# Tuning a minibinder against CheW

The target is CheW, a bacterial chemotaxis protein, and the starting design is a 70-residue minibinder.

Target sequence: MAETIENRNSNNAGQADSGQEYVTFTLNDELYAFDALNVQEIIELTGVTKVPHLPSYLKGVINLRGTIIPVVDLKEKFGMQSGEYKKHTCIIVTEFSRGVMGLIVDTVSDILNMSPRDISAAPDFGASINTEFIAGMGKTGDNLVLVLDVDKVLSVDEAIVLEQAIGGQNS

Starting design: DEEEKRRLYREFLELAREADPERAKEAEKIFEENYDKLRFRLSPNGYILFLQYRDDDGIRIFIFKLRPPQ

The predicted pose of the binder on its target:
């Protein structure tokens, strides 16, 4: 029985060379994605403890299995219209260069395999629009998916501020 | 083929434990209570394991980065 699993896994690993896995999600009914390698887990939104004196999109922290994880509201970070959180609002727990953060999104959709050939470069939106967080645009069927770079969702300065606030709470 | 599903789940859970024992412990707790709703799969290249529970009442997805088999 273990040989059957290993043979199936080995066969897939030796032949699967073109696609990568993406977690897709929505913000105001538009599709976005993160590389699944940057995602640890997805949970439903639960009690976020506010931290004073931070920008509104740095909503606060959650306690995940004893670890304090900062939580960012992506719609607020991106300057989108936001409303009340709903029952199925999700937190995507991501790994980024400075640690782990939770990202509040409207819903999580499918986990998709997309080839690099299906991901084109982000359009140039003009010099006055900061789009460093966009890794590219993917296509699934007739739908466009905006692929984000989790390491660029927060600026370096924002990530440092958040890290210092969390370190102060843990110490 | 319930026996095969249980055997595969146990083997995938062992891989998850090697990757992240703390998250694997919580995944095991959730999926023991919700085994009939559990879906799991391995990415085609074998490096990413997805263990998920999703129904009308909730969603929980664990993503584990595995070592490639050698």
């Amino acid at each position: 029985m273990a040989e059957t699993i290993e043979n199936r896994n080995s066969n897939n690993a030796g032949q699967a060379d073109s696609g990568q896995e993406y977690v897709t999600f929505t913000l105001n009914d538009e599709l976005y994605a993160f590389d699944a390698l940057n995602v640890q887990e997805i949970i439903e939104l639960t009690g976020v403890t506010k931290v004073p004196h931070l920008p509104s999109y740095l909503k606060g922290v959650i306690n995940l299995r004893g670890t304090i994880i900062p939580v960012v509201d992506l719609k607020e970070k991106f300057g989108m219209q936001s409303g009340e959180y709903k029952k199925h609002t999700c937190i995507i727990v991501t790994e980024f260069s400075r640690g782990v953060m939770g990202l509040i999104v409207d819903t999580v959709s499918d986990i998709l395999n997309m080839s690099p050939r299906d991901i084109s470069a982000a359009p140039d939106f003009g010099a006055s629009i900061n789009t460093e967080f966009i890794a590219g645009m993917g296509k699934t069927g007739d739908n466009l998916v905006l692929v984000l770079d989790v390491d660029k969702v927060l600026s370096v300065d924002e990530a440092i501020v958040l890290e210092q606030a969390i370190g102060g709470q843990n110490s | 083929d319930e026996e095969e599903k249980r055997r595969l789940y146990r083997e995938f859970l062992e891989l998850a434990r090697e990757a992240d024992p703390e998250r694997a412990k919580e995944a095991e707790k959730i999926f023991e209570e919700n085994y009939d709703k559990l879906r799991f799969r391995l990415s085609p290249n074998g490096y990413i394991l997805f263990l998920q529970y999703r129904d009308d009442d909730g969603i929980r997805i664990f993503i584990f980065k595995l070592r490639p088999p050698q």

The binder's third strand lies alongside a CheW strand, with Ile61 and Ile63 pairing backbone to backbone with the target's Ile42 and Gln40. From the binder's second strand, Ile48 and Phe50 cover target residues including Ala36, Leu37 and Ile111. Salt bridges link the binder's Glu26, Arg41, Arg60 and Lys65 to CheW's Arg65, Glu21, Glu41 and Glu95, respectively.

Every structure and binding outcome here is computed, with nothing measured.

## 1. D57G

The first candidate carries D57G, replacing a binder loop aspartate that grazes CheW's Glu44 and Lys87. It is predicted to bind far more loosely than the start, our initial working design. No reliable pose emerges, and such faint contacts do not explain the loss.

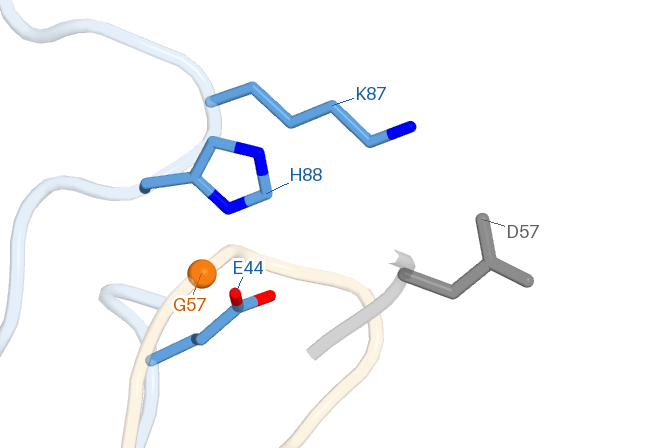
D57G overlaid on the earlier pose, with the old side chain gray, the new residue orange and the target's Glu44, Lys87 and His88 blue. Only one of the repeated predictions is pictured each time, with dashes for its possible hydrogen bonds; a bond that most other predictions lack is treated as absent in the text.

## 2. I61K

The binder's Ile61 rests against CheW's Ile42 and Ile111. Given I61K, the design is expected to bind far worse. It cannot be placed with confidence, probably because a charge suits this hydrophobic patch poorly.

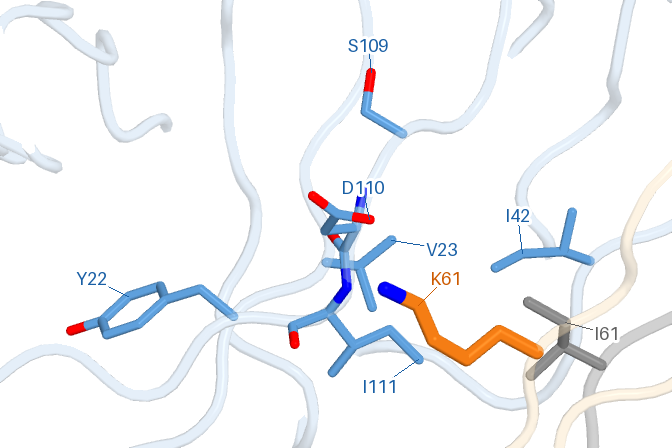
I61K overlaid on the earlier pose, near the target's Val23, Ile42 and Ile111.

## 3. F50Q

F50Q replaces the binder ring lying against CheW's Glu21, Ala36 and Ile111. The computed result is a large loss of binding, with no dependable pose. Glutamine may fit poorly in this setting, though one substitution cannot show that a ring is required.

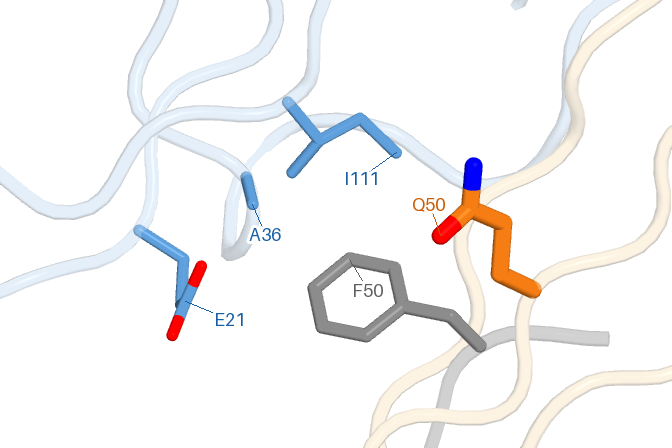
F50Q overlaid on the earlier pose, beside the target's Glu21, Ala36 and Ile111.

## 4. E22I

E22I changes a glutamate in the binder's second helix that only brushes CheW's Arg65. The candidate is predicted to bind more tightly and becomes the working design. Isoleucine makes the same marginal contact, so the interface offers no clear explanation.

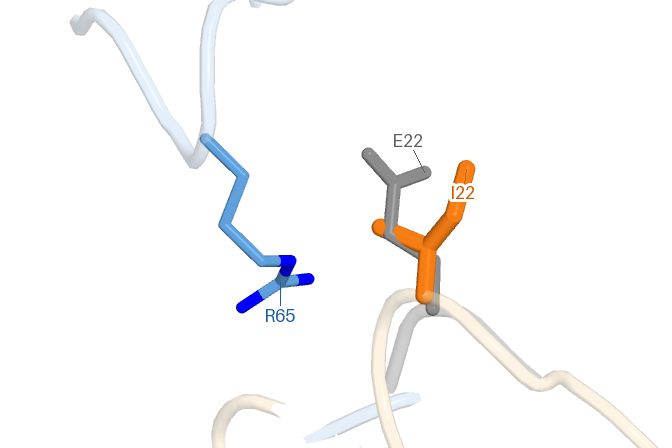
E22I beside the target's Arg65.

## 5. R23E+R41N+N45I+R67M

The binder's Arg23 hydrogen-bonds to the backbone of CheW's Gln40, and its Arg41 pairs with CheW's Glu21. Its loop residues Asn45 and Arg67 have no lasting contacts. With R23E+R41N+N45I+R67M, binding is expected to be far worse. No convincing pose remains. Losing the interface arginines is a plausible cause, but no mutation is isolated.

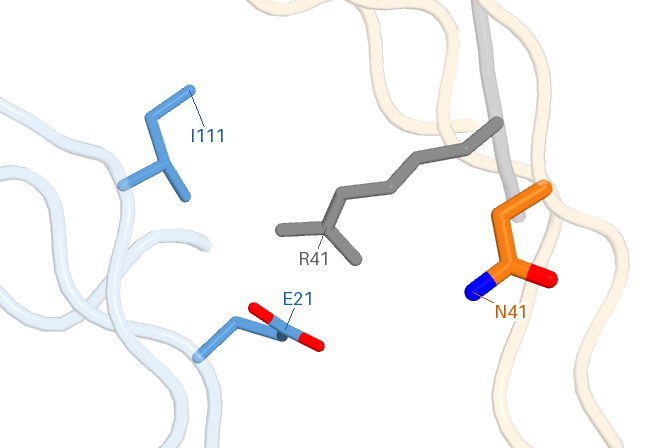
R41N overlaid on the earlier pose, with the target's Glu21 and Ile111.

## 6. P44I+R54K+I61F+I63T

P44I+R54K+I61F+I63T alters a peripheral binder proline, both strand-pairing isoleucines and Arg54, which hydrogen-bonds to the backbone of CheW's Val108 and Ser109. Predicted binding falls sharply, leaving no trustworthy pose. A bulky ring and a small polar side chain may together spoil the strand's packing, although the other mutations could contribute.

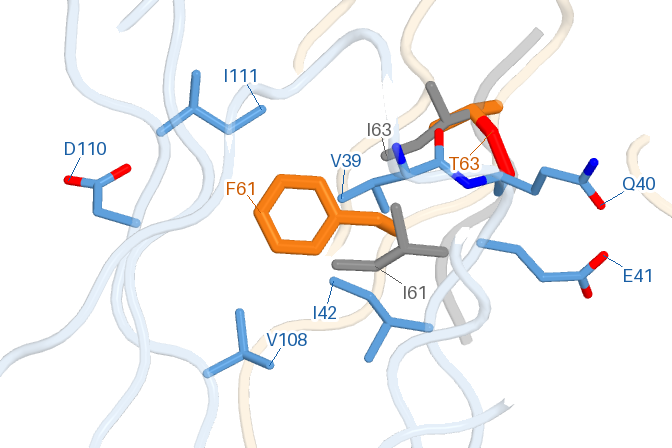
I61F+I63T among the target's Val39, Gln40, Ile42 and Ile111.

## 7. R23N+I48V+F62Y+I63T

This candidate carries R23N+I48V+F62Y+I63T, at binder positions touching CheW's Gln40, Leu37, Glu41 and Val39, respectively. It is modelled as a far looser binder and finds no settled placement. Shrinking both isoleucines may thin the hydrophobic contact, but the individual effects cannot be separated.

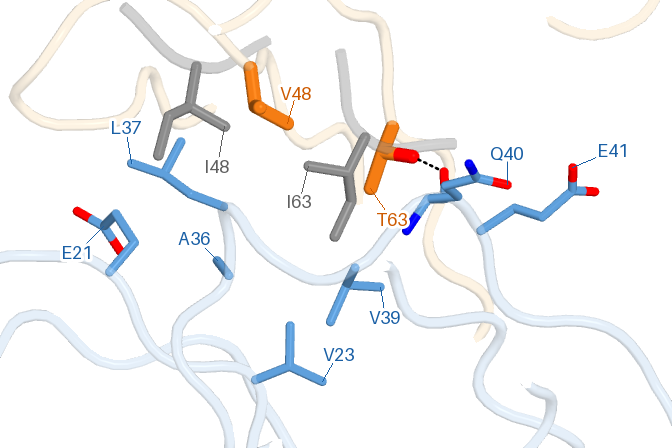
I48V+I63T near the target's Glu21, Leu37, Val39 and Gln40.

## 8. R60Q

The binder's Arg60 forms a salt bridge with CheW's Glu41 and leans on the target's Ile43, close to the target's like-charged Arg65. Given R60Q, the design is predicted to bind far worse. Its pose is uncertain, and the loss suggests that the salt bridge outweighs the nearby repulsion.

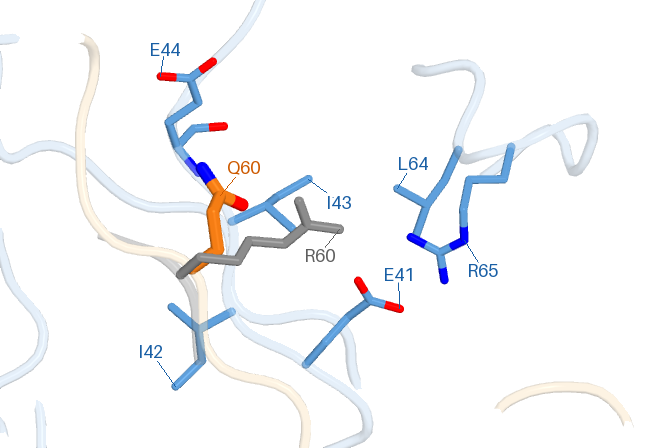
R60Q with the target's Glu41, Ile43 and Arg65.

## 9. N34H+D57G+I59V+R67P

In the working design, Asp57 pairs with CheW's Lys87, while the binder's Ile59 nestles among CheW's Ile42, Glu44, Cys90 and Val108. N34H+D57G+I59V+R67P changes both, plus two positions without stable contacts. The computed result is a large loss, with no reliable pose. Reduced packing and a missing salt bridge are possible causes, neither tested alone here.

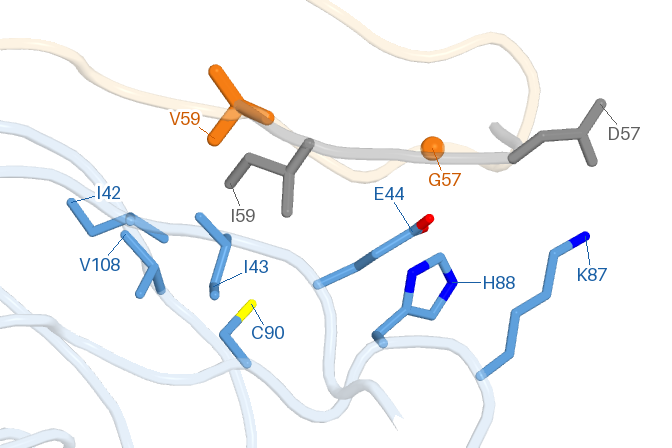
D57G+I59V overlaid on the earlier pose, near the target's Glu44, Lys87, Cys90 and Val108.

## 10. P44K

P44K replaces the binder loop proline that skims CheW's Asp17, Glu21 and Asn113. The candidate is predicted to bind about as tightly as the working design and is not kept. Lysine merely grazes the target's Ser18 and Glu21, apparently gaining little from its charge.

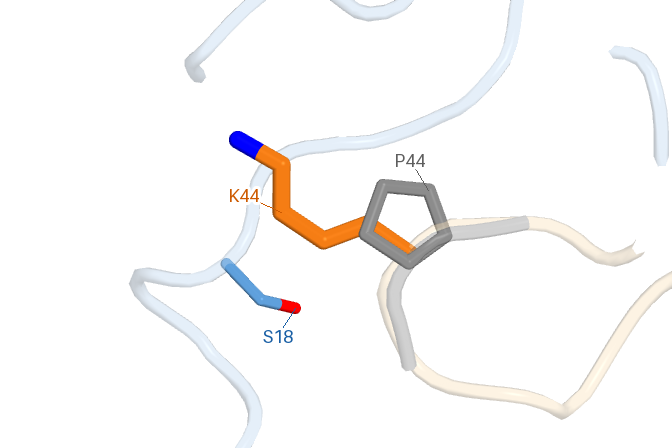
P44K near the target's Ser18, with the old binder overlaid on the new pose.

## 11. R41K

The binder's Arg41 reaches from the first strand to pair with CheW's Glu21. With R41K, the design is expected to bind worse. Lysine keeps the salt bridge, but the binder's Arg54 loses its hydrogen bonds to the target backbone, and its Ile59 leaves CheW's Ile42. Arginine's reach and shape may therefore help position the binder in a way charge alone cannot.

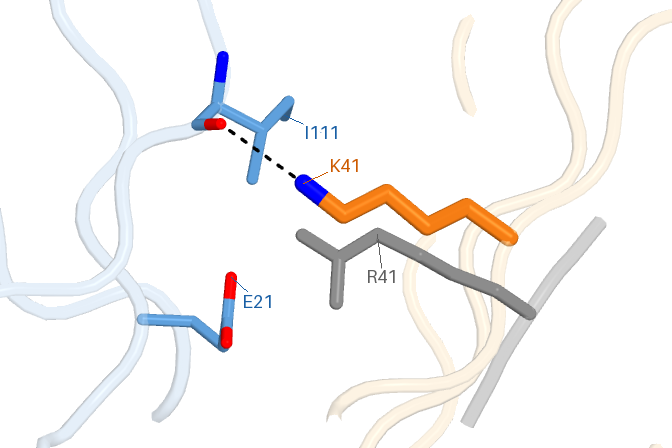
R41K with the target's Glu21 and Ile111.

## 12. R60Y

R60Y puts a ring in place of the binder arginine that engages CheW's Glu41 and Ile43. Modelled binding drops steeply. Tyrosine instead touches and hydrogen-bonds to the target's Glu44, the pose moves, and contacts with the target's Lys87 and Ile42 are lost. Like R60Q, this points to the value of the original salt bridge.

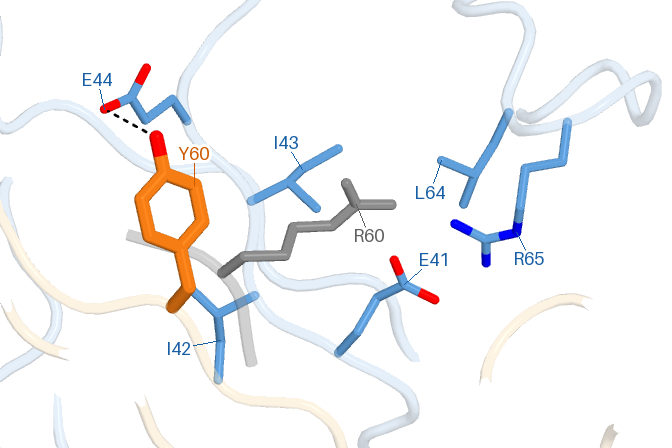
R60Y among the target's Glu41, Ile43, Glu44 and Arg65.

## 13. R23M

R23M removes the binder arginine that bonds to CheW's Gln40 backbone while pressing against CheW's positive Arg65. Predicted affinity is about unchanged, so arginine stays. Methionine lies against the target's Glu41 and Arg65, and the binder's Ile63 gains packing, but other contacts lapse, including the salt bridge to CheW's Glu95. Relieved repulsion may offset those losses.

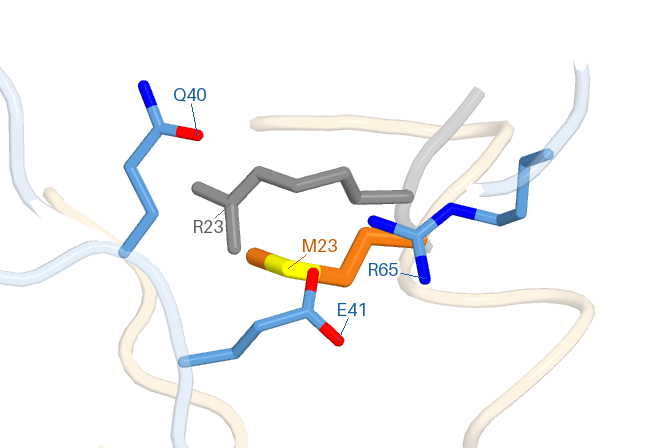
R23M with the target's Gln40, Glu41 and Arg65.

## 14. G58H

Gly58, in the binder's third strand, scarcely reaches CheW's Glu44. Given G58H, the design is expected to bind better. Histidine hydrogen-bonds to that glutamate, plausibly adding an anchor where there was no side chain. G58H joins E22I in the working design.

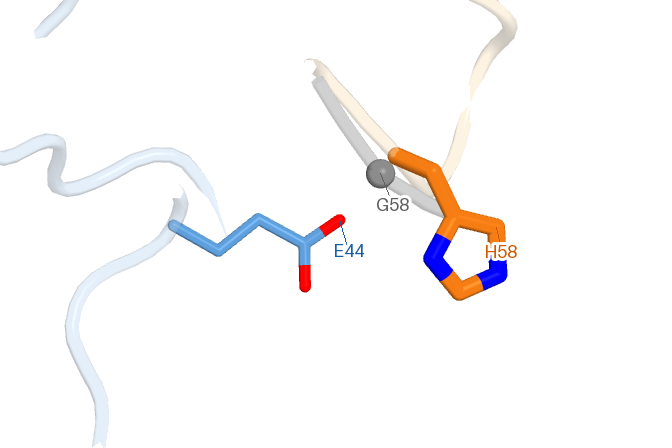
G58H beside the target's Glu44.

## 15. E3A+Y47R+F50N+D57G

E3A+Y47R+F50N+D57G changes two binder residues without steady contacts, the ring covering CheW's Glu21, Ala36 and Ile111, and the aspartate paired with CheW's Lys87. The computed result is a gain in binding, and all four mutations are carried forward.

The pose shifts. The binder's Asn50 still meets CheW's Ile111, and its Asp56 takes over the salt bridge as Gly57 makes only glancing contacts. Its Ile59 leaves the target's Cys90 but gains backbone pairing with the target's Glu44, and its Pro44 settles on CheW's Asn113. The longer strand pairing may explain the gain, though no single mutation can be credited. D57G alone fares badly in the starting design, so context appears to matter.

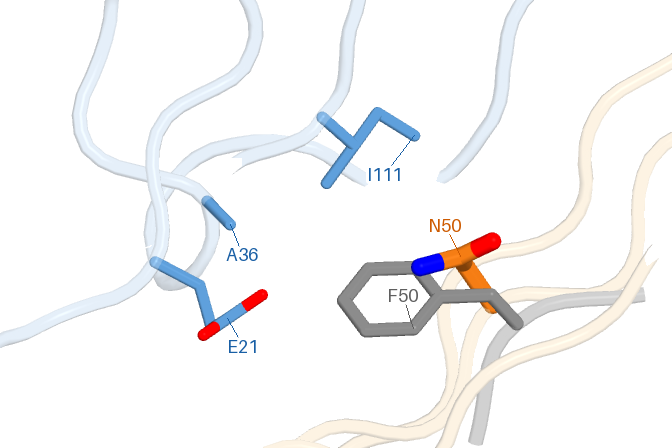
F50N with the target's Glu21, Ala36 and Ile111.

## 16. K65D

K65D reverses the charge of a binder lysine that touches CheW's Leu37, bonds to the target's Val39 backbone and pairs with its Glu95. The candidate is predicted to bind about equally well and is not adopted. Aspartate keeps only the Leu37 contact, which the binder's Arg47 now shares, suggesting that this salt bridge is dispensable.

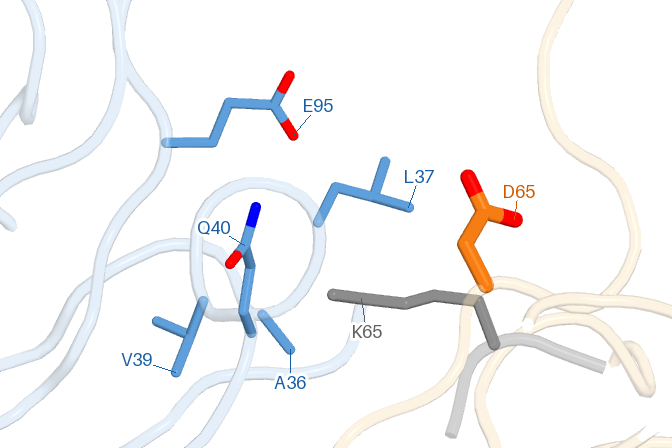
K65D near the target's Leu37, Val39 and Glu95.

## 17. S43T+N50R+F62L+I63Y

The binder's Ser43, Asn50, Phe62 and Ile63 touch CheW's Glu21, Ile111, Glu41 and Val39, respectively. With S43T+N50R+F62L+I63Y, binding is expected to be far worse. Threonine gains a hydrogen bond, leucine keeps its contact and tyrosine packs more widely, while arginine hardly reaches the target. The pose moves, however, and the binder's Arg41 loses its bonds to CheW's Glu21 and Ile111. Added bulk may displace the binder, though the mutations are not separated.

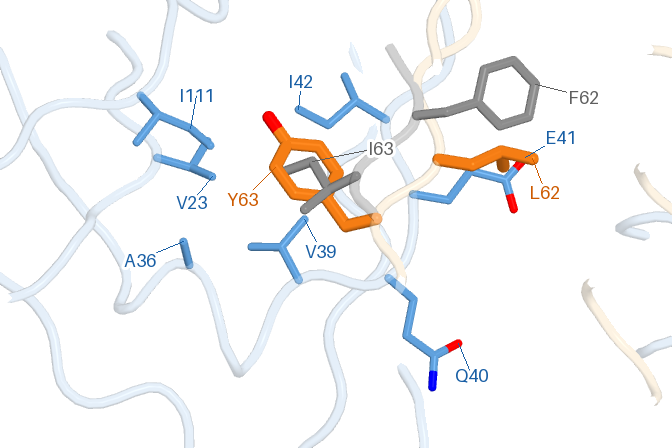
F62L+I63Y among the target's Val23, Val39, Glu41, Ile42 and Ile111.

## What CheW wants from a binder

The best design carries E3A+E22I+Y47R+F50N+D57G+G58H. It is predicted to bind far better than the start, with a confidently modelled interface.

Final design: DEAEKRRLYREFLELAREADPIRAKEAEKIFEENYDKLRFRLSPNGRILNLQYRDDGHIRIFIFKLRPPQ

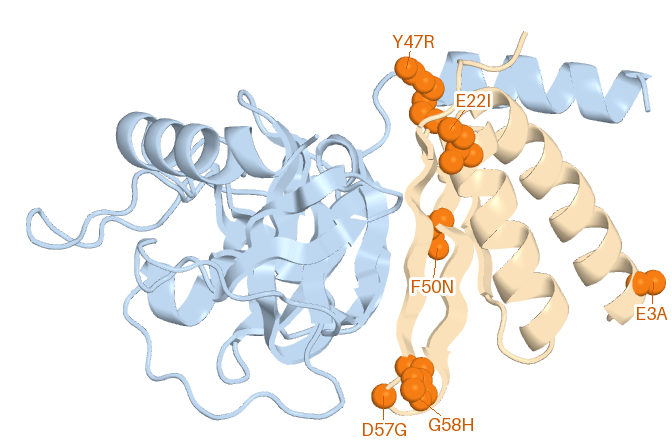
The final complex, with CheW pale blue, the binder pale orange and side chains that differ from the start as orange spheres.

The predictions favor a binder strand paired with CheW from Gln40 to Glu44, with isoleucines at binder positions 59, 61 and 63 covering the target's Val39, Ile42 and Ile111. Around it, they favor arginines at binder positions 41 and 60, facing CheW's Glu21 and Glu41, and a hydrogen-bonding histidine at 58. Isoleucine at binder position 22 helps for unclear reasons, while positions 23, 44 and 65 each tolerate the single substitution tried.

They disfavor lysine at binder position 61, replacing Arg41 or Arg60, and the combinations that resize the strand's isoleucines. The binder's Asn50 and Gly57 are supported only within their successful combination, so the predictions favor keeping that set together.